Substitutions in a minibinder against GreA

The target is transcription elongation factor GreA from Candidatus Buchananbacteria.

Target sequence: MTAAKFAELSAELSRLVKTQPEAAAEVGRQAEMGDRSDNAGYAAAKARLRWMNDRIDELTNMLKRAVIIKPSATGRVGLGSMVTVEIAGRQKTFQILGSQETSPGEGIISQHSPIGAALLGKTAGETAKIKLKTGAAEYKIVKIE

Starting binder sequence: DEELEDLKIKIASLDPNSPNFAYEARKIKRDLKDLQRKFKKEPGGGNPSRRRRRRRLIRRVREAMLELEEIASQ

Folding the sequences together gives this model.
């Protein structure tokens, strides 16, 4: 990733870490407001907290493993690129590195993985399609850094 | 379900040439099994719409497990 991207992700991580206690407290407040079995406020609070914790974990691991590179002159996905995609209405960020450096649970994928291979050479706005036994999955590229 | 979509993304992120492949595949398999148990325990009630969704989710988890096993058997 670029130095600018590293700083951007570090700032997002800091913001999430600062707000996570409030999200956790909101789950507790909703849990105390009566019957929990059909409480939309409780379900929404839990979903937000889960998203925050997952994003914090993702950012923490990406920043630990970050390789600082020069910005790509081509605007295309290459080795070392940070690629943000949209899948099922959610955004997910990958870094494409070598096979020795992969950690799928941490968003670090190789150019030889199905997702990595499909993303290589593409530009923002393009859709990377992969074929799984269970059907095709489409990853729309939102940005490349 | 977002959990299932995340696990499918992880399966598509696997690299058979990675030294961590077997470890990562086992982690994904464990998480799929946990998710399957969660869906099987969900009450369907008398609501046909919820029962159809539950059955669809269980089927999709099974399909993801088969995909993972096929990749891991290489």
């Amino acid at each position: 990733m670029t130095a600018a991207k590293f700083a951007e992700l570090s700032a997002e991580l800091s913001r999430l870490v600062k707000t996570q206690p409030e999200a956790a407290a909101e789950v507790g407040r909703q849990a105390e407001m009566g019957d929990r079995s059909d409480n939309a406020g409780y379900a929404a609070a839990k979903a937000r907290l889960r998203w925050m914790n997952d994003r914090i974990d993702e950012l923490t691991n990406m920043l630990k493993r970050a390789v600082i590179i020069k910005p790509s002159a081509t605007g295309r996905v290459g080795l070392g690129s940070m690629v943000t995609v949209e899948i099922a209405g959610r955004q997910k960020t990958f870094q494409i590195l070598g096979s020795q450096e992969t950690s799928p649970g941490e968003g670090i994928i190789s150019q030889h993985s199905p997702i990595g291979a499909a993303l290589l050479g593409k530009t923002a706005g393009e859709t990377a399609k992969i074929k799984l036994k269970t059907g095709a999955a489409e990853y729309k590229i939102v940005k490349i850094e | 379900d977002e959990e299932l979509e995340d696990l499918k993304i992880k399966i598509a992120s696997l690299d058979p040439n990675s030294p961590n492949f077997a470890y990562e595949a086992r982690k994904i398999k464990r998480d799929l099994k946990d998710l399957q148990r969660k869906f099987k325990k969900e009450p369907g009630g008398g609501n046909p719409s919820r029962r159809r969704r539950r059955r669809r989710l269980i089927r999709r988890v099974r399909e993801a497990m088969l995909e993972l096993e096929e990749i891991a058997s290489q």

All structures and binding effects here are predictions from modelled interfaces, not measurements.

1. The first candidate changes binder alanine 12 to isoleucine and aspartate 15 to lysine. Ala12, in helix 1, lies against target Ile115 and shares a backbone hydrogen bond with it; Asp15, in the following loop, hydrogen-bonds to target Ser99 and Ser110. At first look, the pair seems to hurt predicted binding badly. No reliable pose emerges. Isoleucine may crowd the close backbone approach, or lysine may suit the serines poorly, but the effects cannot be separated.

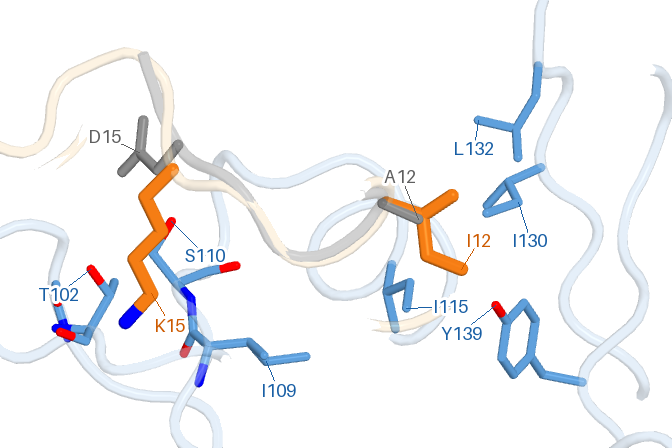
Alanine 12 to isoleucine and aspartate 15 to lysine, overlaid on the earlier pose near target Ser110 and Ile115, with old side chains gray, new ones orange and target residues blue. In every panel, a dashed line is a polar contact in that particular model; only those that persist from model to model count as bonds in the text.

2. Next come binder isoleucine 9 to alanine and asparagine 17 to lysine. Ile9, in helix 1, rests on target Phe94, while loop residue Asn17 only grazes target Ser99. Modelled against the target, this candidate shows a large loss in affinity. Its placement is uncertain. Stripping hydrophobic surface away from the phenylalanine is the likelier cause, though the lysine comes with it.

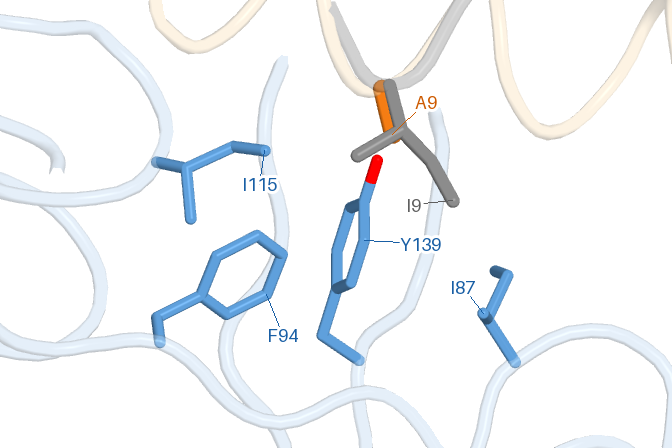
Isoleucine 9 to alanine, overlaid on the earlier pose near target Ile87, Phe94, Ile115 and Tyr139.

3. Here binder glutamate 2 goes to aspartate and aspartate 15 to phenylalanine. Glu2, early in helix 1, touches target Arg90, and Asp15 bonds to the two target serines. The predicted hold is neither tighter nor looser, so the baseline stays. Asp2 keeps the arginine contact and adds a hydrogen bond involving backbone. Phe15 gives up the serine bonds but spreads across target Gln100, Thr102, Ser110, His112 and Ser113, so packing may compensate for the lost polar contacts.

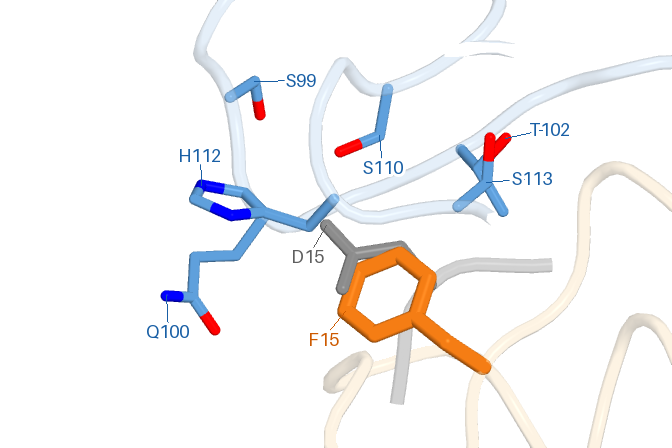
Aspartate 15 to phenylalanine, among target Ser99, Gln100, Thr102, Ser110, His112 and Ser113.

4. Binder isoleucine 9 to serine alters only the residue resting on target Phe94. This candidate is expected to lose affinity. It has no dependable pose, and a small polar side chain is presumably a poor partner for this hydrophobic patch.

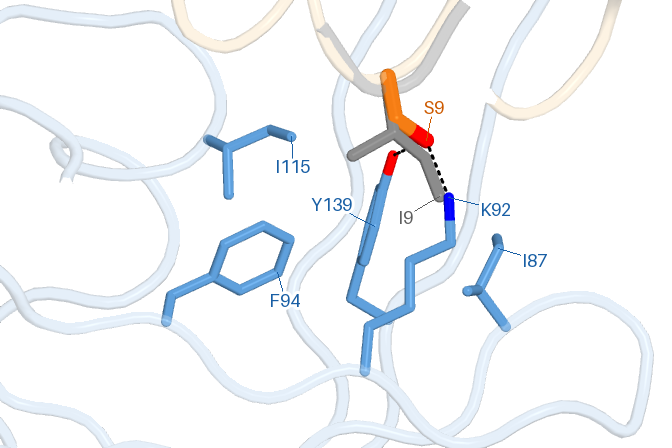
Isoleucine 9 to serine, near target Ile87, Phe94, Ile115 and Tyr139.

5. Two helix 1 positions change together, aspartate 6 to glutamate and serine 13 to tryptophan. Asp6 forms a salt bridge with target Arg90, and Ser13 sits against target Pro104 and Ile109. The pair appears very damaging to computed binding. The complex cannot be modelled with confidence. Since glutamate preserves the charge, I suspect the tryptophan is too bulky for the space a serine occupies.

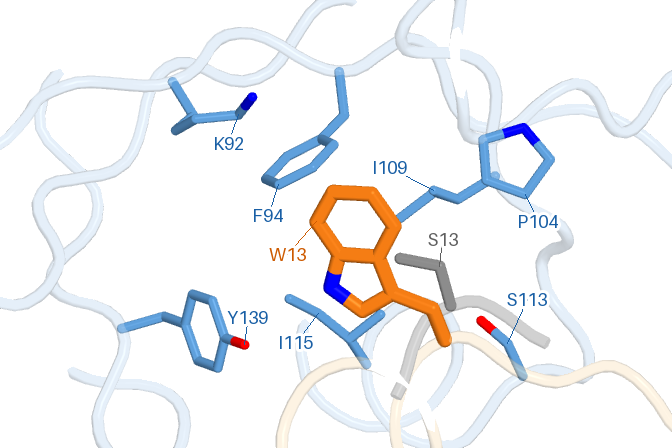
Serine 13 to tryptophan, near target Phe94, Pro104, Ile109 and Ile115.

6. Binder glutamate 5 to isoleucine replaces a helix 1 residue that only brushes target Arg90. The prediction is a gain in affinity, and this becomes the baseline. Ile5 itself makes only glancing contact with target Ala88 and Arg90. Elsewhere, binder Asn20 gains a hydrogen bond to the backbone of target Thr102 and binder Leu66 meets target Thr134, while a few other contacts lapse. The helix may seat differently, but the local contacts do not explain the gain.

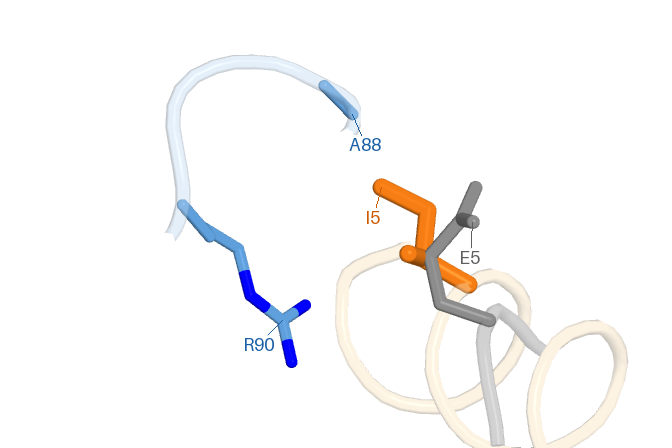
Glutamate 5 to isoleucine, beside target Ala88 and Arg90.

7. Now binder asparagine 17 goes to aspartate and glutamate 24 to arginine. Asn17 skims target Ser99 and His112, and Glu24, in helix 2, leans on target Pro104. The predicted hold is much looser. No convincing pose remains. Both substitutions add or reverse charge, and either could disturb the approach to the target's loops.

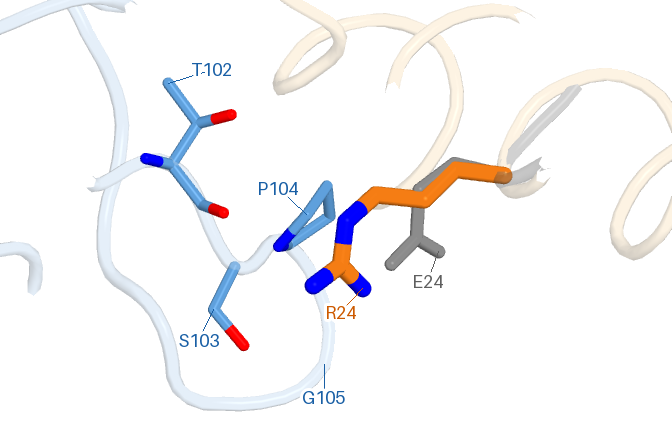
Glutamate 24 to arginine, overlaid on the earlier pose beside target Thr102, Ser103, Pro104 and Gly105.

8. This candidate takes binder isoleucine 5 to threonine and isoleucine 9 to valine. Ile5 is marginally in touch with target Ala88 and Arg90, while Ile9 lies on target Lys92 and Phe94 in this baseline. Affinity is expected to fall. Both new residues keep the same neighbours, so the contacts offer little explanation. Each presents less hydrophobic surface, which may matter.

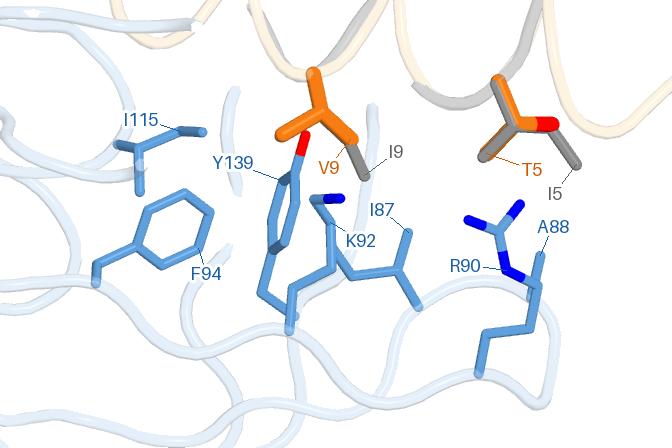
Isoleucine 9 to valine and isoleucine 5 to threonine, with the old binder overlaid on the new pose near target Ala88, Arg90, Lys92 and Phe94.

9. In binder helix 3, glutamate 70 goes to isoleucine. Glu70 contacts target Leu132 and Lys133 and hydrogen-bonds to the lysine's backbone. The substitution seems to hurt predicted binding. Ile70 retains only the packing against Lys133, and several contacts shift elsewhere. An acidic side chain probably suits this lysine better than a hydrophobic one does.

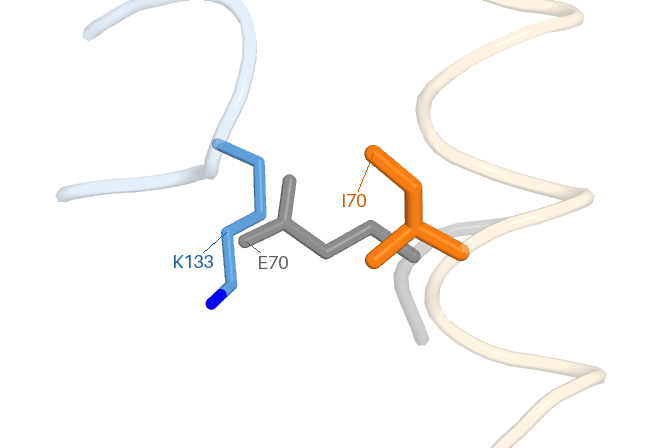
Glutamate 70 to isoleucine, with the old binder overlaid on the new pose beside target Lys133.

10. Binder serine 18 to alanine is paired with glutamate 67 to aspartate. Ser18, in the loop, hydrogen-bonds to target Thr102 and the backbone of target Ser99. Glu67, in helix 3, contacts target Leu132 and Thr134 and bonds to the threonine. Computed affinity rises, and both substitutions enter the baseline. Ala18 trades its bonds for simple packing on Ser99. Asp67 keeps the glutamate's contacts and adds hydrogen bonds to the backbone of target Lys133 and Thr134. The shorter acid may fit that loop better, although neither substitution is tested alone.

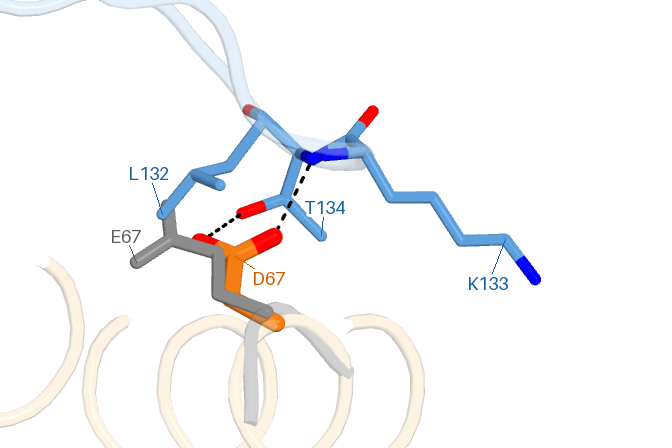
Glutamate 67 to aspartate, against target Leu132, Lys133 and Thr134.

11. The substitutions are binder isoleucine 9 to leucine and proline 19 to valine. Ile9 sits on target Phe94, and Pro19, in the loop, on target Gln100. The modelled grip is far weaker. Leu9 actually reaches more of the target, touching Ile87, Lys92, Phe94 and Tyr139, whereas Val19 has no consistent partner. Leucine's shape may fit less well despite its reach, or the loop may miss the proline's rigidity.

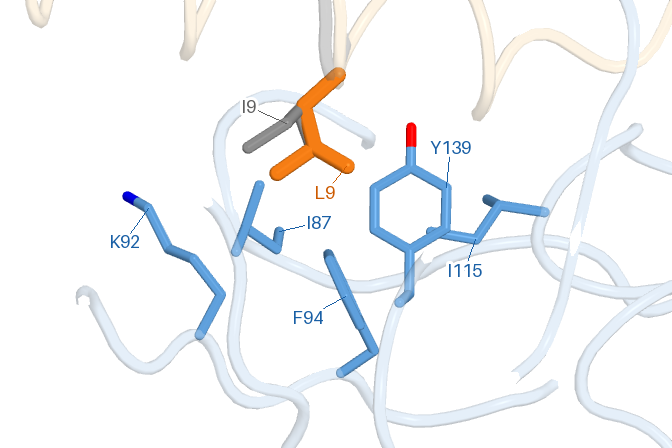
Isoleucine 9 to leucine, among target Ile87, Lys92, Phe94, Ile115 and Tyr139.

12. Binder glutamate 70 to aspartate shortens a side chain that lies along target Lys133 and bonds to its backbone. The candidate is expected to keep the baseline's affinity and is not adopted. Asp70 loses the hydrogen bond but still touches the lysine. Taken with the isoleucine result, this suggests that charge or polarity matters more here than that particular bond.

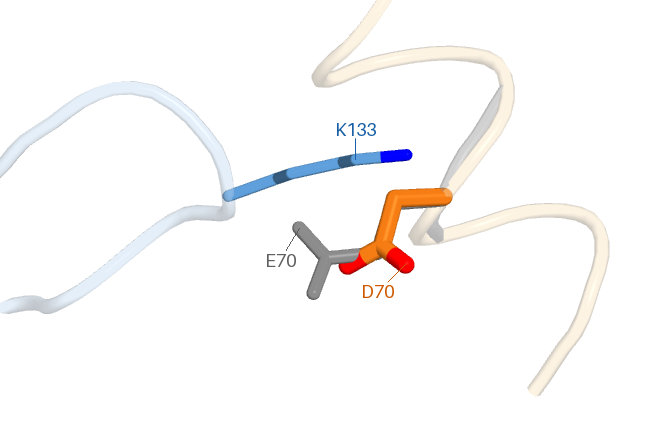
Glutamate 70 to aspartate, with the old binder overlaid on the new pose beside target Lys133.

13. Next, binder asparagine 20 goes to phenylalanine and aspartate 67 to serine. Asn20, in the loop, hydrogen-bonds to target Thr102, including its backbone, and Asp67 grips target Leu132 through Thr134. Predicted binding suffers heavily. Phe20 finds no stable contact, and Ser67 keeps only a hydrogen bond to target Thr134. Weakening two polar anchors at once probably accounts for the loss.

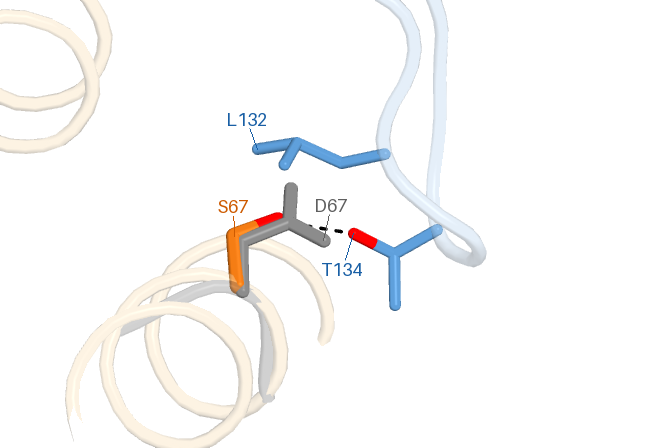
Aspartate 67 to serine, with the old binder overlaid on the new pose near target Leu132 and Thr134.

14. Binder asparagine 20 to threonine changes just the partner of target Thr102. The calculation gives a loss in affinity. Thr20 hardly reaches that residue, and the hydrogen bonds disappear. Polarity alone seems insufficient; the length and geometry of the amide probably matter.

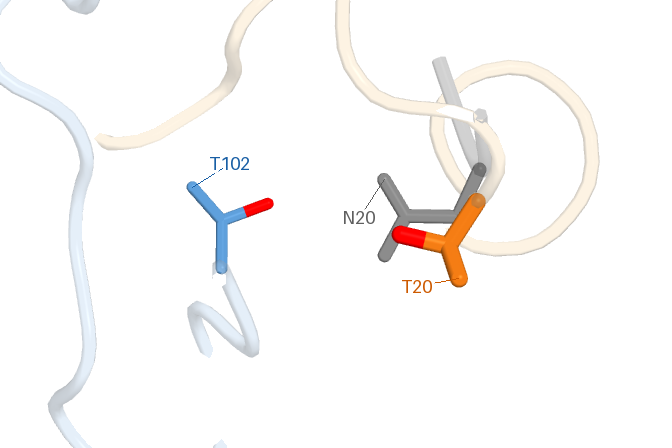
Asparagine 20 to threonine, beside target Thr102.

15. Binder isoleucine 9 to leucine now accompanies aspartate 67 to asparagine. The original residues contact target Phe94 and the target's Leu132 to Thr134 loop, respectively. The predicted hold is looser. Leu9 leaves Phe94 for target Ile87 and Tyr139. Asn67 keeps most of the aspartate's contacts but loses the bond to the backbone of target Lys133. Either change could be responsible.

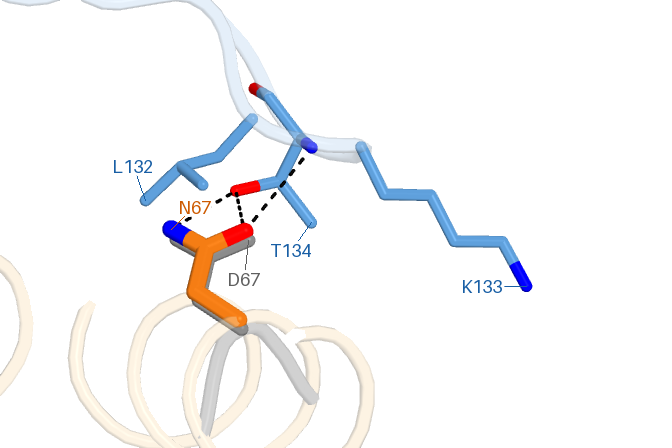
Aspartate 67 to asparagine, against target Leu132, Lys133 and Thr134.

16. This candidate combines binder aspartate 6 to glutamate with proline 19 to methionine. Asp6 pairs with target Arg90, and Pro19 touches target Gln100. Affinity is expected to stay about level, and the baseline stands. Glu6 forms salt bridges with both target Arg90 and Lys92, while Met19 makes no lasting contact. The effects may cancel, or both may be small. That glutamate is tolerated here points further to the tryptophan in candidate 5.

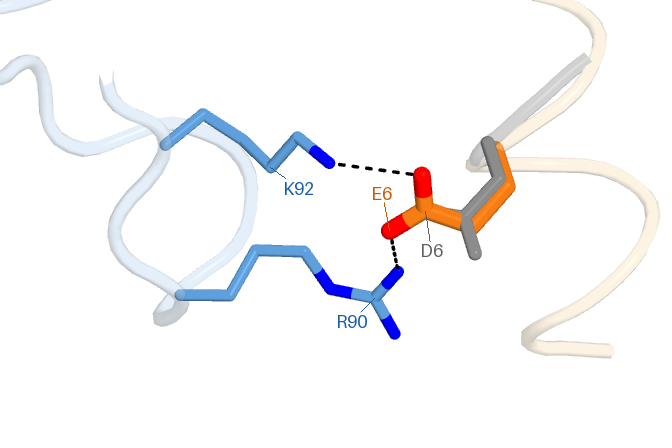
Aspartate 6 to glutamate, beside target Arg90 and Lys92.

17. At opposite ends of the binder, glutamate 2 goes to tyrosine and isoleucine 71 to leucine. Glu2 now only grazes target Arg90, and Ile71, in helix 3, contacts target Leu132. The pair seems to help predicted binding and becomes the baseline. Tyr2 settles against Arg90, Leu71 just brushes target Pro114, and binder Leu14 takes over from binder Lys10 against target Pro104. An aromatic ring is a good partner for arginine, which makes tyrosine a plausible but unproven source of the gain.

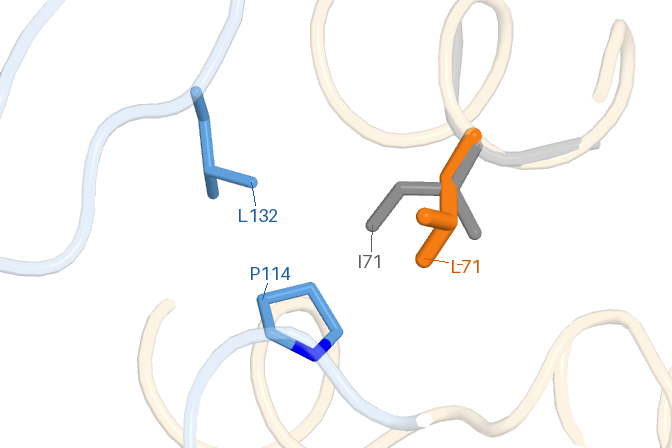
Isoleucine 71 to leucine, near target Pro114 and Leu132.

18. Binder asparagine 17 to lysine replaces a loop residue in faint contact with target His112. Modelling shows essentially no change in affinity, and Asn17 stays. Lys17 does lie against the histidine, apparently to little benefit. Although the baseline differs, this tolerance suggests that the alanine was the problem in candidate 2.

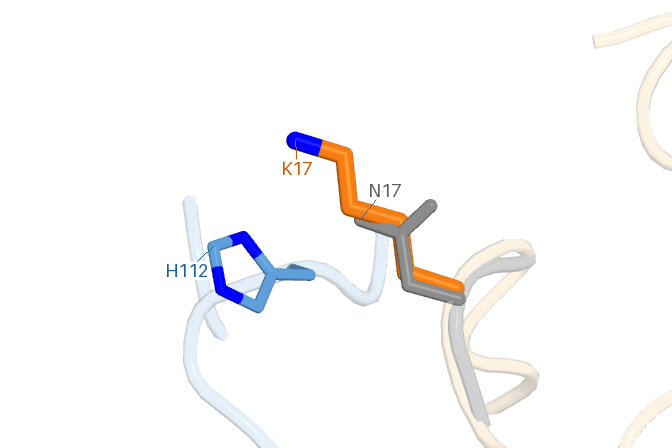
Asparagine 17 to lysine, beside target His112.

19. Binder serine 13 to glycine removes a side chain that rests on target Pro104. The predicted hold is about the same, so the baseline is kept. Gly13 lightly touches target Pro104, Ile109, Ser113 and Ile115, and binder Leu14 loses its contact with the proline. Small size seems to matter more here than the hydroxyl does.

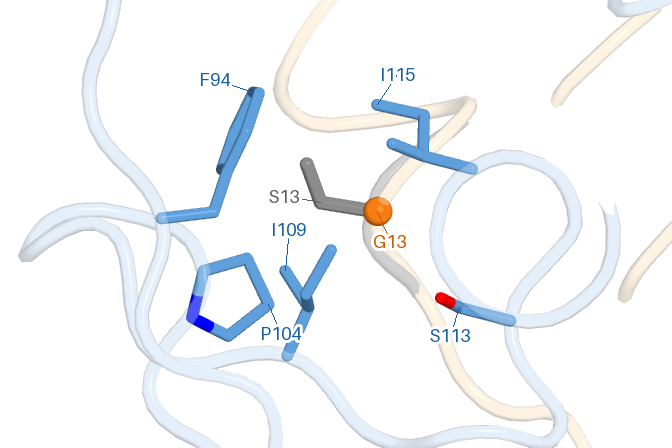
Serine 13 to glycine, near target Pro104, Ile109, Ser113 and Ile115.

The best design is candidate 17, which carries Tyr2, Ile5, Ala18, Asp67 and Leu71. It has a confidently modelled interface and is predicted to bind far better than the starting design.

Final binder sequence: DYELIDLKIKIASLDPNAPNFAYEARKIKRDLKDLQRKFKKEPGGGNPSRRRRRRRLIRRVREAMLDLEELASQ

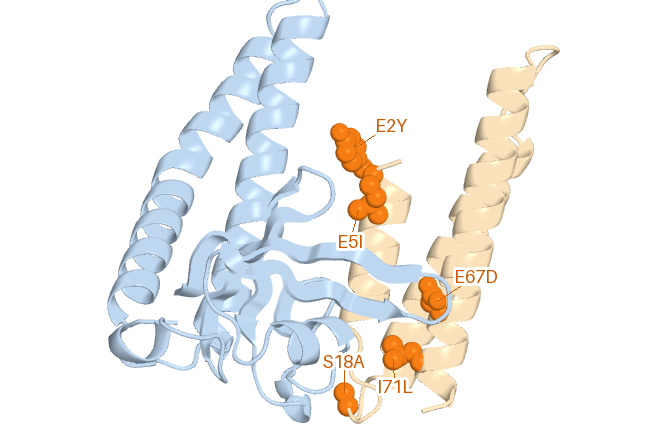
The final complex, with the target pale blue, the binder pale orange and the side chains that differ from the start shown as orange spheres.

Along binder helix 1, the predictions favor Ile9 against target Phe94. Every candidate that replaces it fares worse, although only serine is tested alone. They also favor an acid at position 6 and, more tentatively, tyrosine at 2, both facing target Arg90, with isoleucine at 5. Positions 12 and 13, near target Ile115 and Pro104, seem best kept small.

In the binder loop, the predictions favor Asn20 for hydrogen bonding to target Thr102, while positions 15 and 17 accept some variation. In helix 3, they favor aspartate at 67 to engage the backbone of target Lys133 and Thr134, and either acid at 70 beside the lysine. They argue against polar or undersized residues at binder position 9, replacing Asn20 with threonine, and isoleucine at 70. On the evidence of paired substitutions only, bulk at 12 or 13, lysine at 15 and arginine at 24 also look worth avoiding.